Biochemist: The target is a plasmid stabilization system protein from Planctomycetota.

Target sequence: MAEVVYAPEADDDLESIVGYIARDKPTAAREWLLKLRETCETIATQSGVGEERKGFGIPGCSSFSVGQYVVFFRPIEGGIEVSRVIHGSRDM

Starting binder: HSSRRERNREFVAAIEALLAATPEQLEELRRRAEDDPILELAVDLADYMSPEELRQQARNYEAMNQ

The structures and binding effects discussed here may be plausible, but all are computed rather than measured.

What does S2R do in the binder?

Structural biologist: It ranks better and is carried forward. Neither serine nor arginine at this loop position keeps a steady hold on the target, so the contacts don't explain the gain.

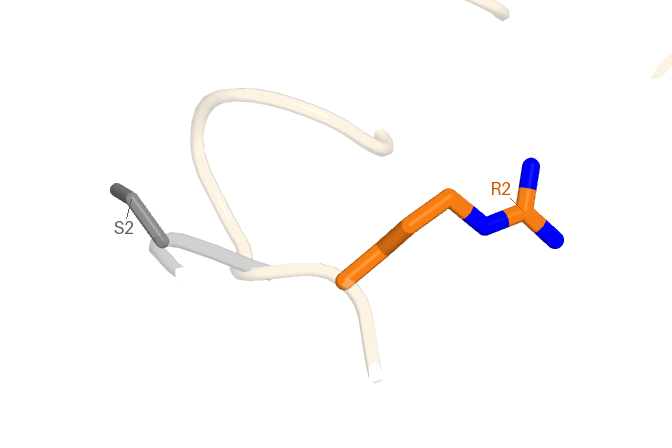
S2R, with the old binder overlaid on the new pose, the old side chain gray and the new orange; target residues, blue in close-ups, are too distant to appear. In every panel, a dashed line is a polar contact in that particular model; only those that persist from model to model count as bonds in the text.

Biochemist: What about Q57I, in helix 4?

Structural biologist: Predicted affinity falls sharply. The glutamine only grazes target F56 and S65, yet with isoleucine the binder has no reliable placement. A branched, nonpolar side chain may fit this spot poorly.

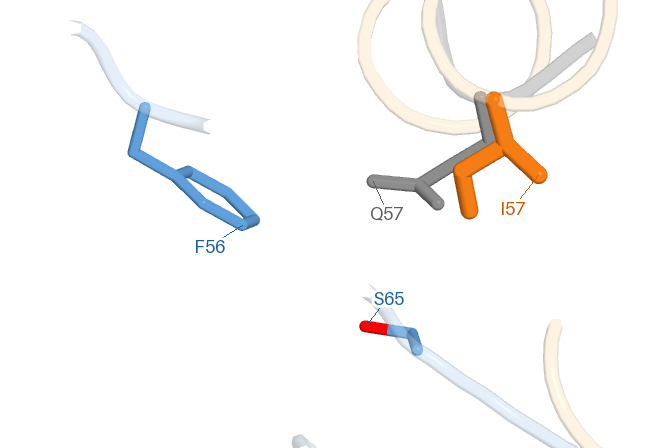
Q57I, overlaid on the earlier pose, with target F56 and S65.

Biochemist: And L45M, in helix 3?

Structural biologist: Predicted affinity rises. Leucine rests against target S65, whereas methionine also reaches V66 and G67, although binder M64 loses contact with target I43. The longer, flexible chain probably follows this stretch more closely. L45M joins S2R in the best design so far.

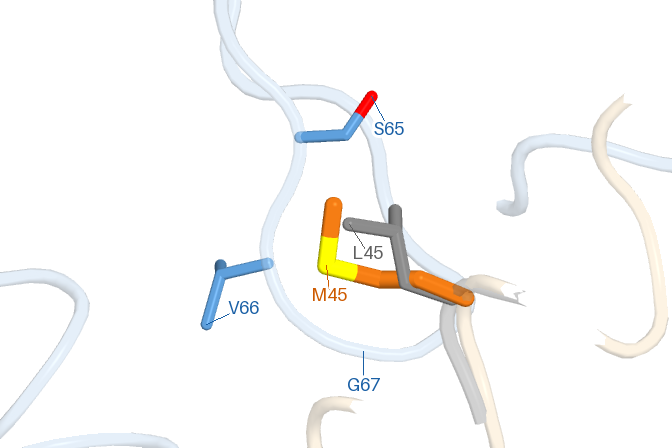
L45M with target S65, V66 and G67.

Biochemist: How does Q57T fare on that background?

Structural biologist: It ranks far worse. In the best design so far, Q57 lies against target F56 and hydrogen-bonds to the backbone of S65. Threonine is polar but perhaps too short to reach, and no dependable complex emerges.

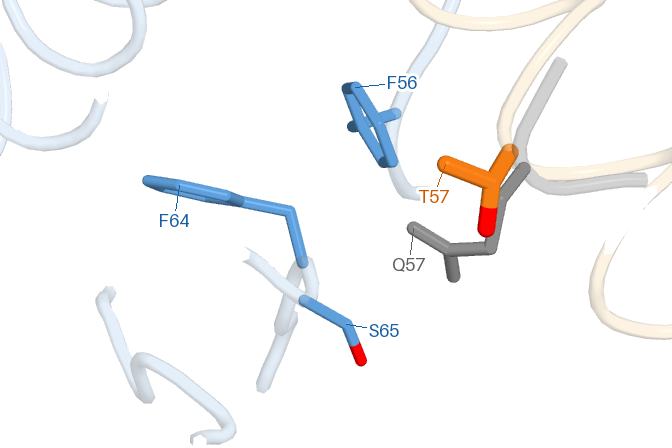
Q57T, overlaid on the earlier pose, with target F56, F64 and S65.

Biochemist: What happens with Y61F, also in helix 4?

Structural biologist: The variant is predicted to bind far worse, and its placement is uncertain. Tyrosine contacts target K35, T39 and F56 and hydrogen-bonds to the S65 backbone. Phenylalanine keeps the ring but lacks the hydroxyl, suggesting that this bond is important.

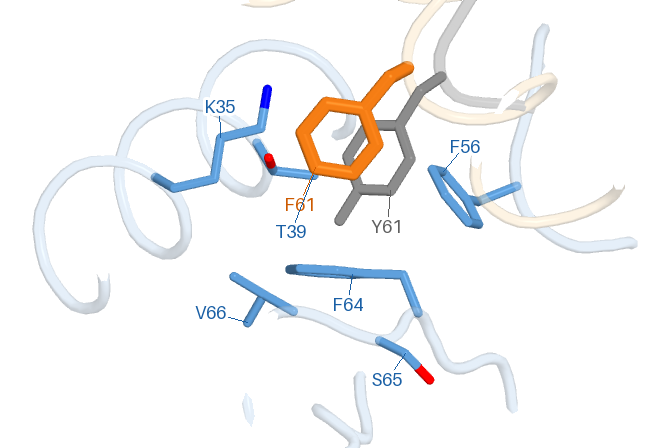
Y61F, overlaid on the earlier pose, with target K35, T39, F56, F64, S65 and V66.

Biochemist: And N60H, next door?

Structural biologist: Predicted affinity decreases steeply. Asparagine fits against G55 and F56 in a target loop. The larger histidine ring might crowd that loop, but the variant's position is too uncertain to tell.

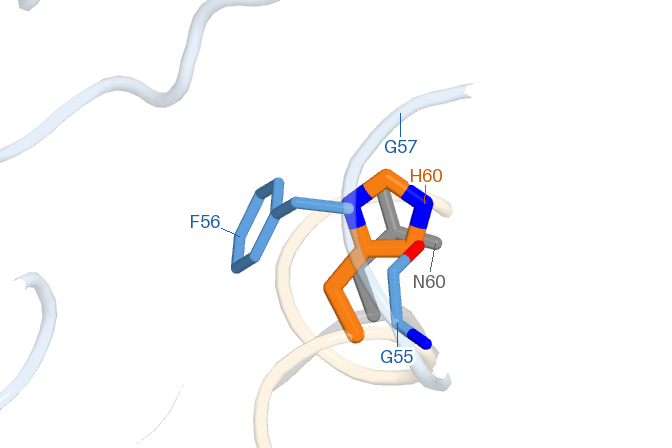
N60H, overlaid on the earlier pose, with target G55, F56 and G57.

Biochemist: What does N8M do in helix 1?

Structural biologist: It ranks much worse, with no clear binding arrangement. Asparagine hydrogen-bonds to target K35, and methionine is a poor partner for a lysine's charged tip, which may account for the drop.

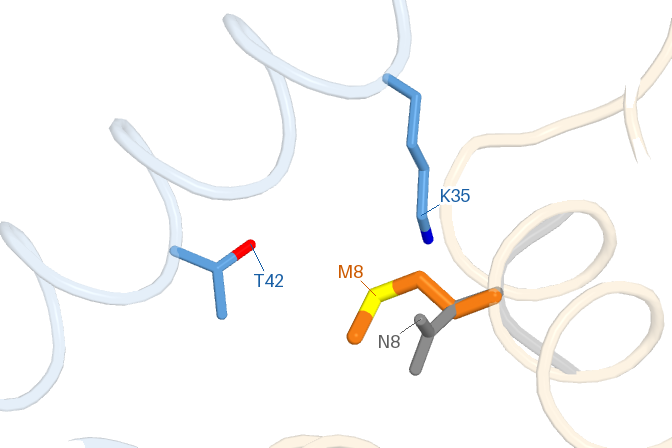
N8M, overlaid on the earlier pose, with target K35 and T42.

Biochemist: How about F11E, a turn further along?

Structural biologist: Predicted affinity falls a long way. Phenylalanine leans on target K35, probably along its hydrocarbon stem. Glutamate could in principle pair with the lysine, but the variant finds no convincing placement, so opposite charge seems no substitute for the ring.

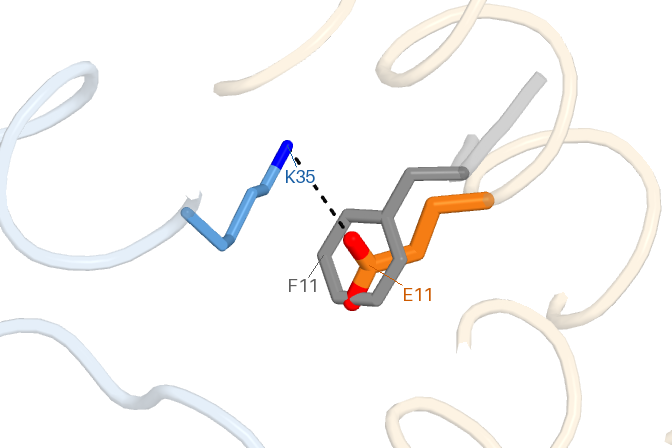
F11E with target K35.

Biochemist: What comes of A63W, in helix 4?

Structural biologist: It is predicted to bind worse. Alanine just brushes target Q46, K54 and G55, while tryptophan presses against Q46 and R53. Elsewhere, binder Y48 gains a hydrogen bond to target Q68 and binder M64 regains target I43, but binder N60 loses target G55. The bulk may disturb the fit along that loop.

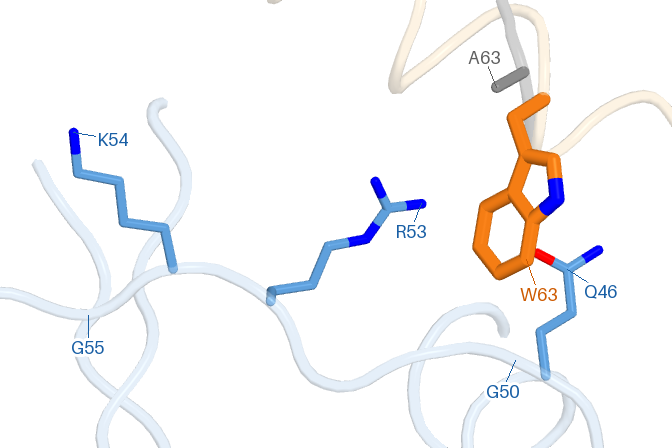
A63W with target Q46, G50, R53, K54 and G55.

Biochemist: And L41S, in helix 3?

Structural biologist: That variant ranks far worse. Leucine nestles among target W32, K35 and V66. Small, polar serine presumably leaves this largely hydrophobic patch unfilled, and the binder cannot be placed with confidence.

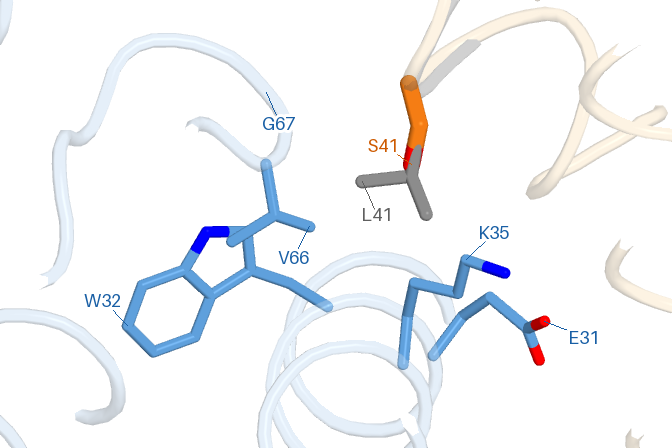
L41S, overlaid on the earlier pose, with target E31, W32, K35, V66 and G67.

Biochemist: What about L18V, in helix 1?

Structural biologist: Predicted affinity increases. Neither residue touches the target consistently, but helix 3 gains contacts. Binder L41 reaches target G67, the backbone of binder D47 hydrogen-bonds to target R90, and binder Y48 hydrogen-bonds to the target's G67 backbone. The smaller valine may let the helices settle differently. It is kept alongside S2R and L45M.

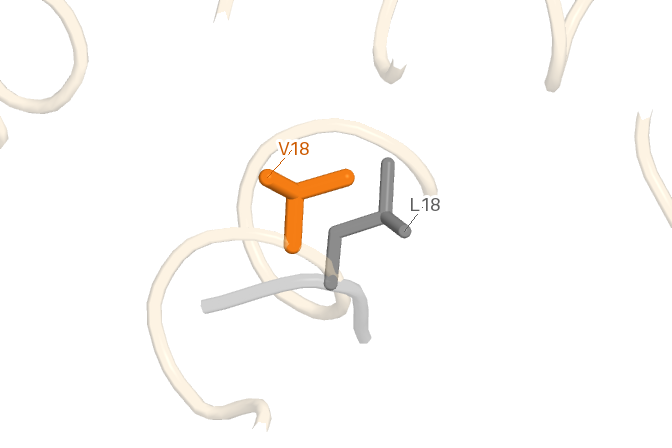
L18V, with no target residue close enough to draw.

Biochemist: How does F11G compare with that design?

Structural biologist: It ranks far worse. Glycine removes the side chain that rests on target K35, and no trustworthy complex results. Glycine can also loosen a helix, but since glutamate fares poorly here too, the missing ring is the likely common cause.

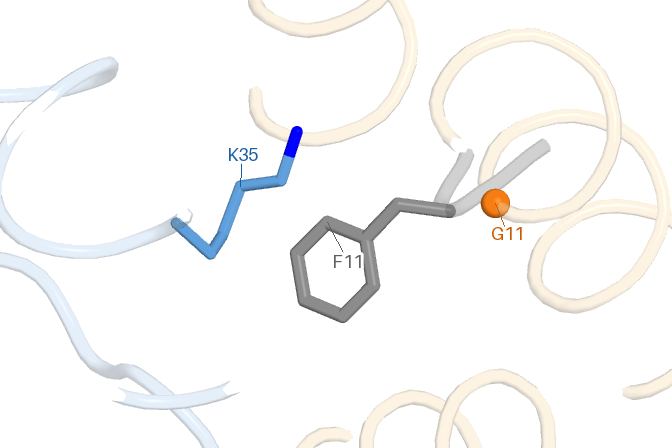
F11G with target K35.

Biochemist: And M45S, back in helix 3?

Structural biologist: It is predicted to bind much worse. Methionine spans target S65, V66 and G67; serine keeps G67 and hydrogen-bonds to Q68, including its backbone. The binder shifts, gaining packing against target K25 and H87, while its R4, R7 and D44 lose packing against target E41, L34 and G67, respectively. The new polar contacts apparently cannot replace methionine's nonpolar bulk.

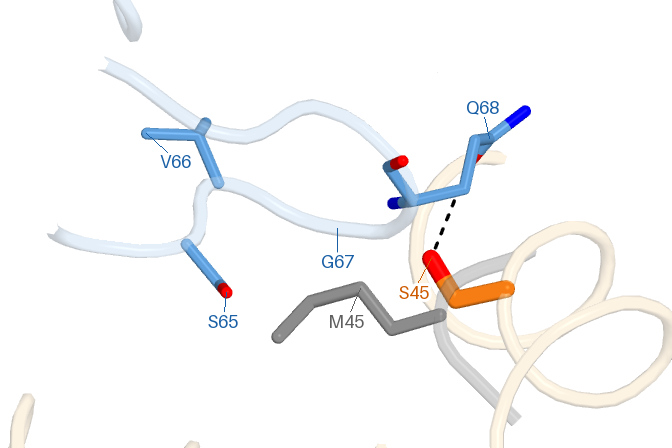
M45S with target S65, V66, G67 and Q68.

Biochemist: What does Q57N do?

Structural biologist: Predicted affinity decreases. Glutamine lies against target F56 and S65 and bonds to the S65 backbone, whereas asparagine, one carbon shorter, only skims S65. Binder M45, D47 and M49 also lose contacts with target V66, R90 and S65, though binder M64 picks up target I43. Taken with isoleucine and threonine, this suggests that both the amide and its reach matter.

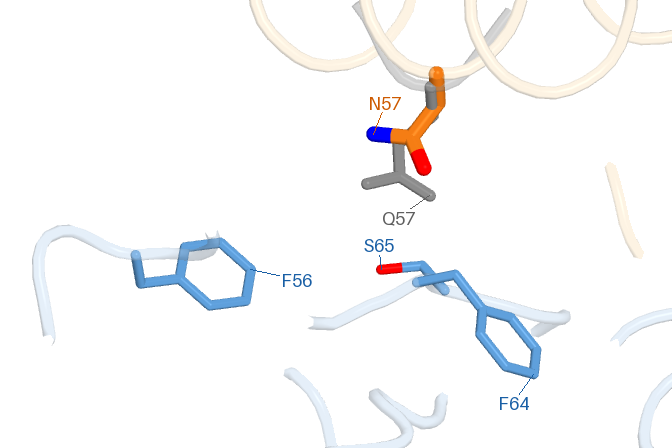
Q57N with target F56, F64 and S65.

Biochemist: How about R4K, in helix 1?

Structural biologist: It ranks about the same, so arginine stays. Lysine gives up packing against target E41 but keeps the salt bridge to it and the contact with E38. Either positive side chain seems to suit this acidic patch.

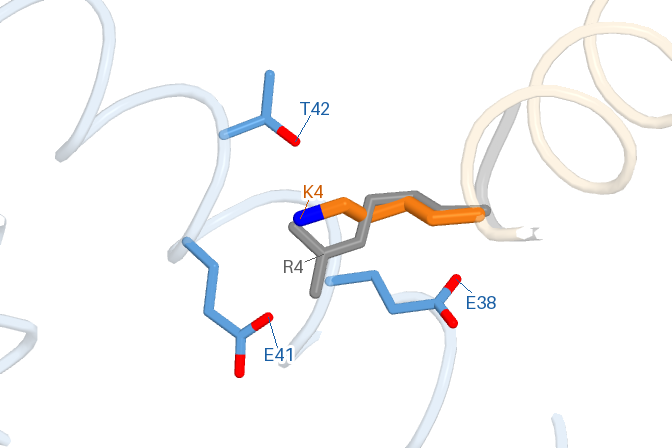
R4K with target E38, E41 and T42.

Biochemist: And A46L, in helix 3?

Structural biologist: Predicted affinity is essentially unchanged, and the edit is not kept. Alanine makes no lasting contact, and leucine merely grazes target R90, while binder M45 and M49 lose target V66 and S65, respectively. This position probably lies at the interface's edge.

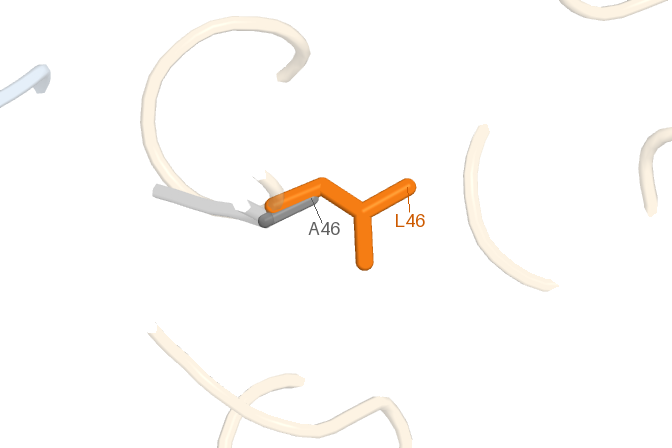
A46L, with no target residue close enough to draw.

Biochemist: What happens with E40Y, in the same helix?

Structural biologist: It is predicted to bind worse. Glutamate forms a salt bridge with target K25, while tyrosine rests against K25 and A28. Other contacts rearrange, with gains at target T27, E31 and Q68 and lost packing at target E41, G67 and V66. The added packing likely fails to make up for the charge pair.

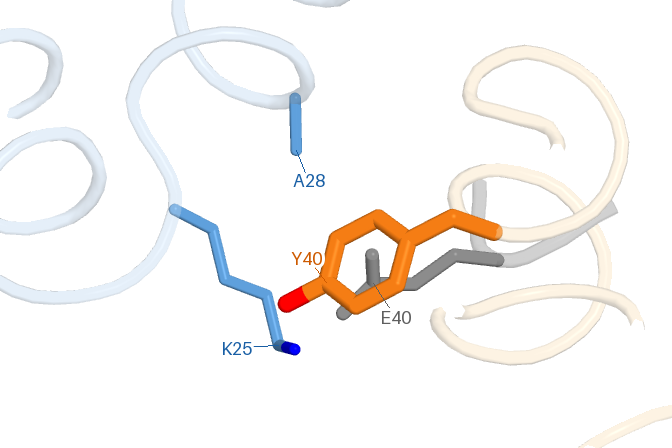
E40Y with target K25 and A28.

Biochemist: Which design is best overall?

Structural biologist: The one carrying S2R, L18V and L45M. It ranks far better than the start, with a confidently predicted interface.

Final binder: HRSRRERNREFVAAIEAVLAATPEQLEELRRRAEDDPILELAVDMADYMSPEELRQQARNYEAMNQ

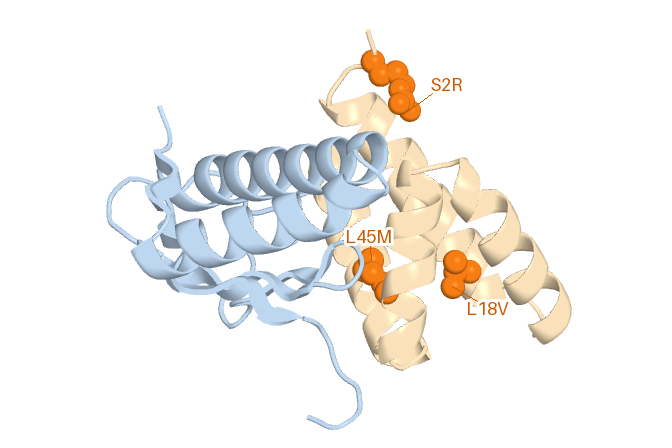
The final complex, with the target pale blue, the binder pale orange and the side chains from S2R, L18V and L45M as orange spheres.

Biochemist: So what does this target want from a binder?

Structural biologist: The predictions favor nonpolar bulk on binder helix 3, with leucine at 41 against target W32, K35 and V66, and methionine at 45 along target S65 to G67. On helix 4, they favor Q57 and Y61, both able to hydrogen-bond to the target's S65 backbone, and compact residues at 60 and 63. Target K35 is best met by binder F11's ring and N8's amide. Charges are best matched, with arginine or lysine at binder position 4 for target E41, and glutamate at 40 for target K25. Binder R2 and V18 are also favored, though neither makes steady contact.

The predictions argue against shrinking binder positions 11, 41 or 45, shortening 57, removing the hydroxyl at 61, adding rings at 60 or 63, and giving up the polar partners of the target's lysines at 8 and 40.